# Antibody swaps at an interface with beta-phosphoglucomutase

The target was beta-phosphoglucomutase from Streptococcus, or possibly one domain of it.

Target sequence: MKGFLFDLDGVIADTASYHFAAWQKLVASHFQKSLPNKLEEATKGVSREDSLKVILNYLNISVTEDEFQKLLDEKISYTLLLWRD

Starting antibody Fv, with VH and VL each numbered sequentially: VH: QVQLQQSGAELVRPGTSVKMSCKAAGYIFTDRDMGWIKQRPGHGLEWIGDIKPKNGKTNYNEKFKVKATLTADTSSVTAYMQLSSLTSEDSAIYYCTRVMSGNFDYWGQGTLVTVSA VL: DIVMTQSPSSLAMSVGQKVTLSCKSSQSLFDEKDGINELAWYQQKPGQSPKMLVYFVHILASGVPDRFIGSGSGTDFTLTISSVQAEDLADYFCQQSLGGKVTFGAGTKLELK

Predicted complex (target, then binder):
Amino acid sequence: MKGFLFDLDGVIADTASYHFAAWQKLVASHFQKSLPNKLEEATKGVSREDSLKVILNYLNISVTEDEFQKLLDEKISYTLLLWRD
Amino acid sequence: QVQLQQSGAELVRPGTSVKMSCKAAGYIFTDRDMGWIKQRPGHGLEWIGDIKPKNGKTNYNEKFKVKATLTADTSSVTAYMQLSSLTSEDSAIYYCTRVMSGNFDYWGQGTLVTVSA
Amino acid sequence: DIVMTQSPSSLAMSVGQKVTLSCKSSQSLFDEKDGINELAWYQQKPGQSPKMLVYFVHILASGVPDRFIGSGSGTDFTLTISSVQAEDLADYFCQQSLGGKVTFGAGTKLELK
Repeated sequence: MKGFLFDLDGVIADTASYHFAAWQKLVASHFQKSLPNKLEEATKGVSREDSLKVILNYLNISVTEDEFQKLLDEKISYTLLLWRD
Repeated sequence: QVQLQQSGAELVRPGTSVKMSCKAAGYIFTDRDMGWIKQRPGHGLEWIGDIKPKNGKTNYNEKFKVKATLTADTSSVTAYMQLSSLTSEDSAIYYCTRVMSGNFDYWGQGTLVTVSA
Repeated sequence: DIVMTQSPSSLAMSVGQKVTLSCKSSQSLFDEKDGINELAWYQQKPGQSPKMLVYFVHILASGVPDRFIGSGSGTDFTLTISSVQAEDLADYFCQQSLGGKVTFGAGTKLELK
């Protein structure tokens, strides 16, 4: 329950930094590429779907609809891992 | 649905000041810097500066450091630019624009300033 | 200041033609810290505000058609319109933001024949 963990702990956390770090790890794992830190602002306050579209456009990578959805789901896992650290 | 709504056109005299506004909607105002751009026919686009609404910090083009003053009011979700000591060279369209890592991803409709004796 | 030089200053095209617009900077726009070139392209249609087309050389802004293709690195950049449409009548500006200071090119006016 990732949203509840943030609320229950009462910790003021910058979840935007965890989200972008999760994208950076996902991209490194799946594509062996890196995302520049300056790309974070293009994804801040943007849905996961639209953020992934920006990221794939930056990388010049096309994926199937199924792989797109798998990447979205996997990104959530990376966000949770980074939060626990 | 990001929107930047600028104040109306201004007809002003040389030597006076003018203050224009840019009301933001559709995003968290303190998450992005607000930039200001001048456009005159034959002079293209000139960057004036940026302001961080979160803390009021500014980054000016040296050419405009004395001419322009940027402010922001988080309670009214509005950025402001004041131009001082107006001359005919200040007659232009002025845009507010949202900053995204040095890029300008959304623009207001512009405020026309006409400085006339 | 980094000077941005655009060419041509204007051109006239027919619908369906391929257009390549040039933007050259007086110094490299490559930010070694982030490994990215700090170059964007804007479109301004008559009577309208500028609209971002491309940022970081080749990333399409939201809602921009894929006929717009940004490329280049260092000091030499291009915006290609693979098949010009009637709605592409506009001024086109390149912009750099290296070091947090911004300059624009003087623009290229695209006209329809």

Every structure and outcome here was a computed prediction, not a laboratory measurement.

## The VH loops and target E41

The first candidate, with VH R32->Y in CDR-H1, was predicted to underperform the starting design. The arginine had rested against target E41 and hydrogen-bonded to its backbone. The tyrosine variant could not be placed reliably, so the cause of the drop remained open.

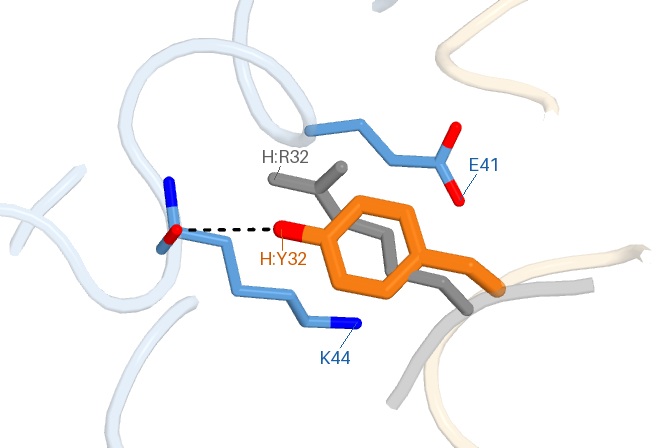
VH R32->Y beside target E41 and K44, with the old side chain gray, the new one orange and target residues blue. Only one of the repeated predictions is pictured each time, with dashes for its possible hydrogen bonds; the text follows the consensus of the predictions, so the two can differ.

It seemed that VH R32->S left predicted affinity far below that of the starting design. No dependable structure emerged, but serine was probably too short to cover target E41 as arginine had.

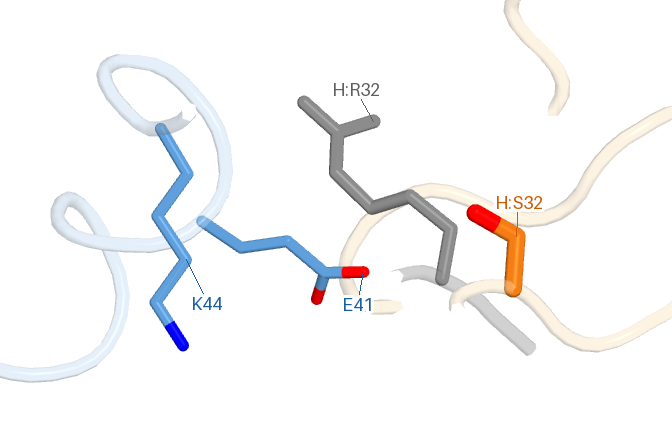
VH R32->S beside target E41 and K44.

With VH S101->R in CDR-H3, binding was expected to decrease sharply relative to the start. The serine had hydrogen-bonded to the backbone of target K38, while its own backbone bonded to target E41. The new arrangement was uncertain, though a site so close to the target helix plausibly had no room for arginine.

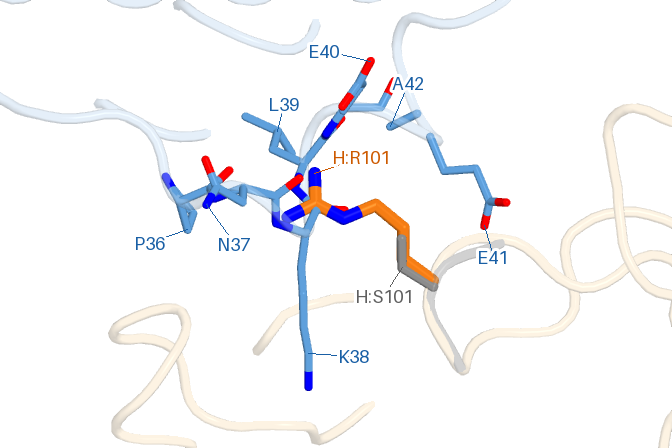
VH S101->R, overlaid on the earlier design's pose, with target residues P36 through A42.

After VH R32->W together with the framework swap VL Y55->L, modelled affinity was much lower than at the start. The original residues had touched target E41 and A42, respectively. Their replacements had no trustworthy placement, and the loss could not be assigned to either swap alone.

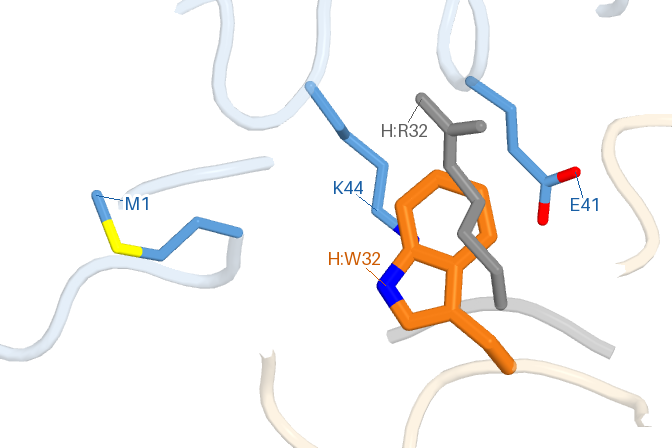
VH R32->W with target M1, E41 and K44.

## CDR-L2 and target Y58

Carrying VL I59->F, the binder formed a predicted interaction weaker than that of the starting design. The isoleucine had made nonpolar contact with target Y58. A rigid, larger ring may have crowded that spot, although the variant's geometry was too uncertain to show it.

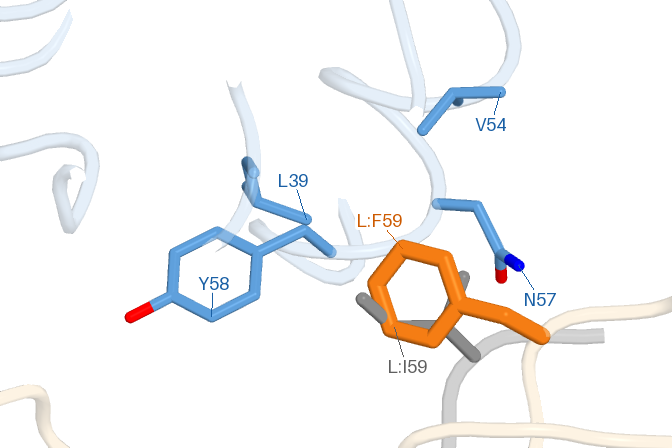
VL I59->F among target L39, V54, N57 and Y58.

The candidate with VH M100->R and VL I59->L was predicted to fall far short of the starting design. The methionine in CDR-H3 had lain across target E41 and A42, and the isoleucine against target Y58. Arginine might have paired with target E41, but no reliable complex supported that, and the effects of the swaps could not be separated.

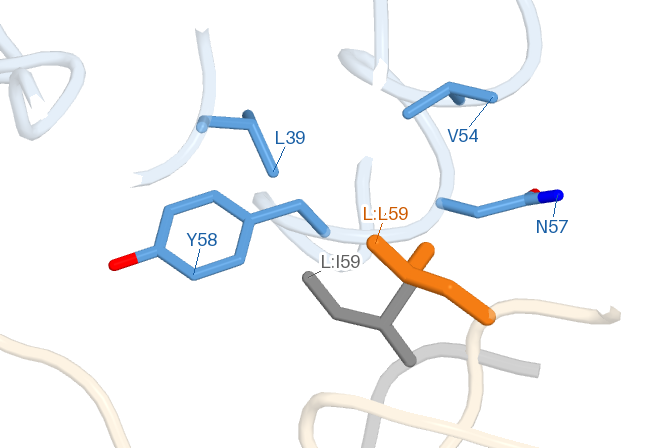
VL I59->L among target L39, V54, N57 and Y58.

## CDR-L1 and target P36 to K38

It appeared that VL I36->H left computed affinity much lower than that of the start, still the best design so far. The isoleucine had sat against target P36, a loop residue. Histidine's position was unresolved, but its flat, polar ring was probably a poor partner for the nonpolar proline.

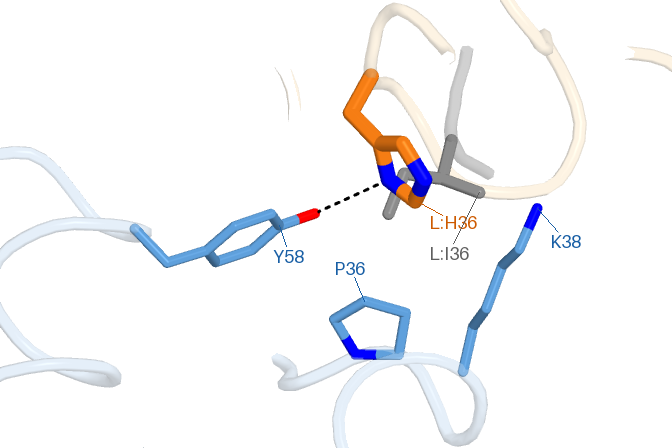
VL I36->H near target P36, K38 and Y58.

Once VL D34->E was introduced, binding was expected to increase relative to the start. Aspartate had only leaned on target K38. Glutamate kept that contact and added hydrogen bonds to the backbone of target N37 and K38, while VL I36 also came against K38. The extra methylene presumably let the carboxylate reach the beginning of the helix, where backbone NH groups often lack partners. This swap was carried forward.

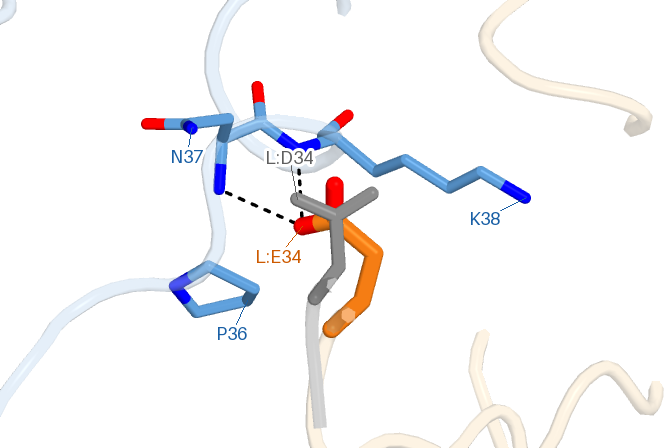
VL D34->E beside target P36, N37 and K38.

After VL E34->K, predicted affinity was far lower than that of the new best design. The variant had no dependable pose, but a lysine side chain could not have accepted glutamate's hydrogen bonds from the target backbone. Its positive charge may also have repelled target K38.

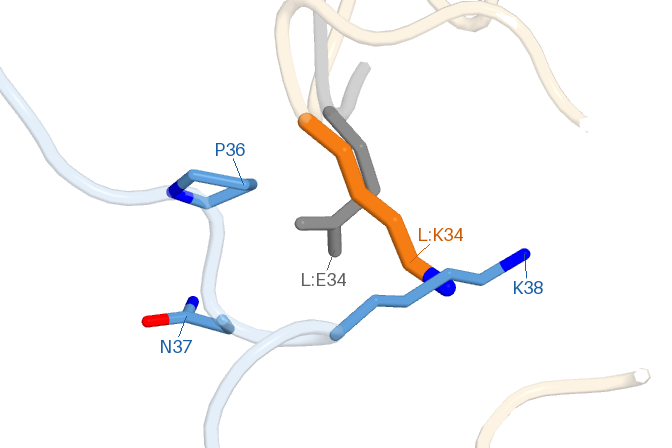
VL E34->K, overlaid on the earlier design's pose, beside target P36, N37 and K38.

Carrying VL I36->F, the binder was modelled to interact much more weakly than the best design so far. By then the isoleucine nestled among target P36, K38 and Y58. Phenylalanine could not be located with confidence. Since polar and nonpolar rings had both fared badly here, shape seemed to matter beyond hydrophobicity alone.

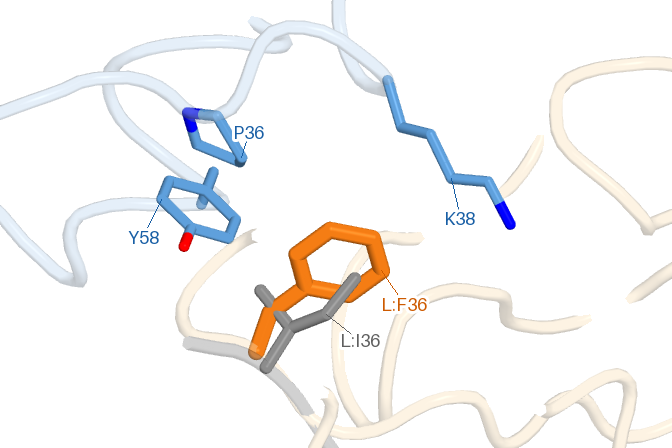
VL I36->F near target P36, K38 and Y58.

## Along the target helices

The candidate with VH R32->F and VL I59->V was predicted to outbind the best design so far, and both swaps were kept. Phenylalanine gave up arginine's hydrogen bond to the target E41 backbone, but lay against E41 and K44, whose aliphatic stems could suit a ring. Valine retained isoleucine's contact with target Y58 but not the one it had by then with N57. Neither swap was tested alone, so neither earned the credit, and the contacts did not explain the contrast with tyrosine at VH 32.

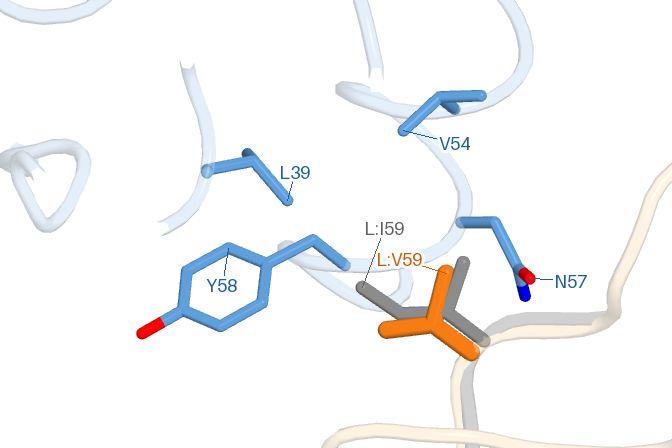
VL I59->V among target L39, V54, N57 and Y58.

It seemed that VL E38->Q, in CDR-L1, left predicted affinity far below that of the best design so far. The glutamate had pressed against target K38 and formed a salt bridge with it. The new contacts were uncertain, but glutamine's similar size pointed to the missing charge as the likely cause.

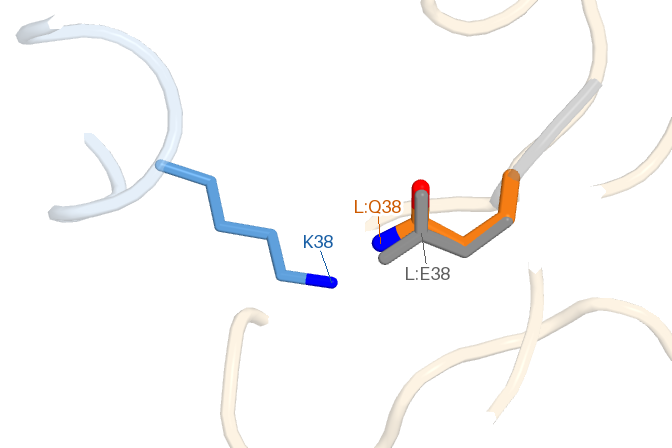
VL E38->Q, overlaid on the earlier design's pose, beside target K38.

With VL Y55->F, binding was expected to increase over the best design so far, and the swap was retained. Both rings touched target A42, so the contacts alone did not explain the gain. Removing the hydroxyl may have spared the cost of burying a polar group near alanine.

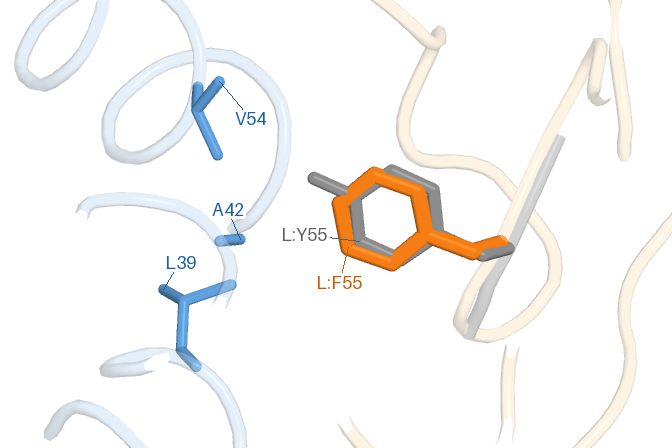
VL Y55->F near target L39, A42 and V54.

After VL E34->Y, computed affinity was lower than that of the updated best design. Tyrosine still touched target K38 but lacked the hydrogen bonds to the N37 and K38 backbone. The salt bridge from VL D31 to target K38 also disappeared, as did the packing of VL H58 against target Y58. Bulk apparently could not substitute for a well-placed carboxylate.

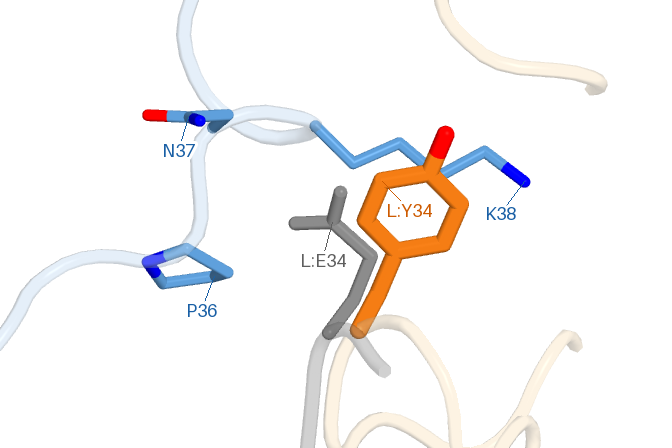
VL E34->Y beside target P36, N37 and K38.

Carrying VH M100->N, the binder formed a predicted interaction far weaker than that of the best design so far. Asparagine stayed against target E41 and traded methionine's packing on A42 for a hydrogen bond to its backbone. VL F56 gained contact with target Y58, while VL D31 lost its salt bridge to target K38. The gains seemingly did not repay the lost nonpolar cover and charge pairing.

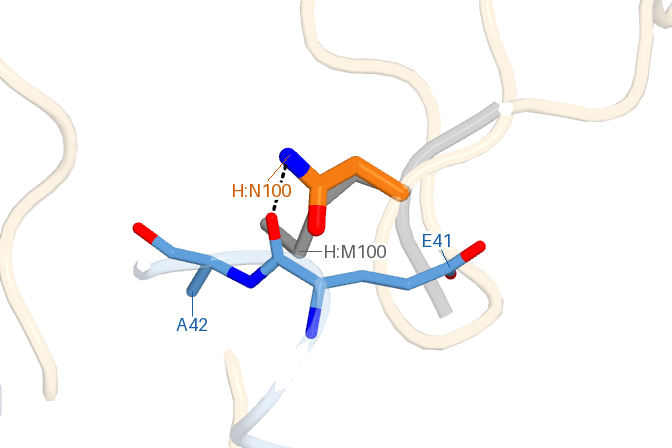
VH M100->N beside target E41 and A42.

## The whole interface

The overall best design combined VH R32->F with VL D34->E, Y55->F and I59->V. It was predicted to bind far better than the start, and its interface was modelled with confidence.

Final sequence: VH: QVQLQQSGAELVRPGTSVKMSCKAAGYIFTDFDMGWIKQRPGHGLEWIGDIKPKNGKTNYNEKFKVKATLTADTSSVTAYMQLSSLTSEDSAIYYCTRVMSGNFDYWGQGTLVTVSA VL: DIVMTQSPSSLAMSVGQKVTLSCKSSQSLFDEKEGINELAWYQQKPGQSPKMLVFFVHVLASGVPDRFIGSGSGTDFTLTISSVQAEDLADYFCQQSLGGKVTFGAGTKLELK

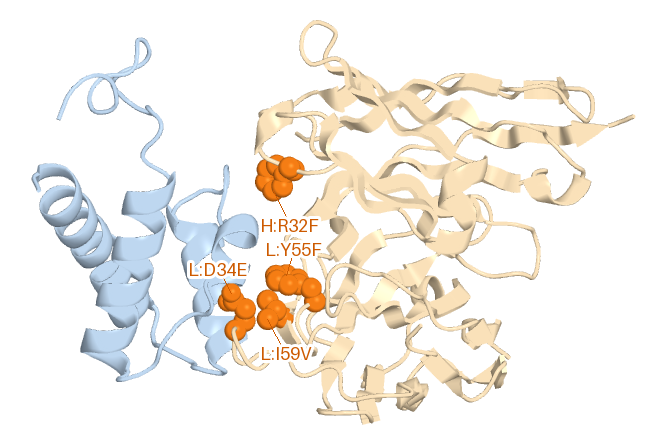
The final complex, with the target pale blue, the binder pale orange and side chains that differ from the start as orange spheres.

The predictions favored acidic side chains around target K38: VL D31 and E38 for salt bridges, and VL E34 for reaching the helix backbone. They favored nonpolar cover over target E41, A42 and K44, supplied by VH F32, VH M100 and VL F55, with a small VH S101 close to the helix. Compact, branched side chains at VL 36 and 59 suited the surface from target P36 to Y58, although VL V59 and VH F32 were supported only as a pair.

Other contacts went untested by swaps: VL F56 lay against target K38 and L39, while VL H58 and the L60 backbone hydrogen-bonded around target N57 and Y58. The predictions disfavored removing negative charge near target K38, placing rings at VL 36 or 59, putting serine or tyrosine at VH 32, making VH 100 polar, and introducing arginine at VH 101.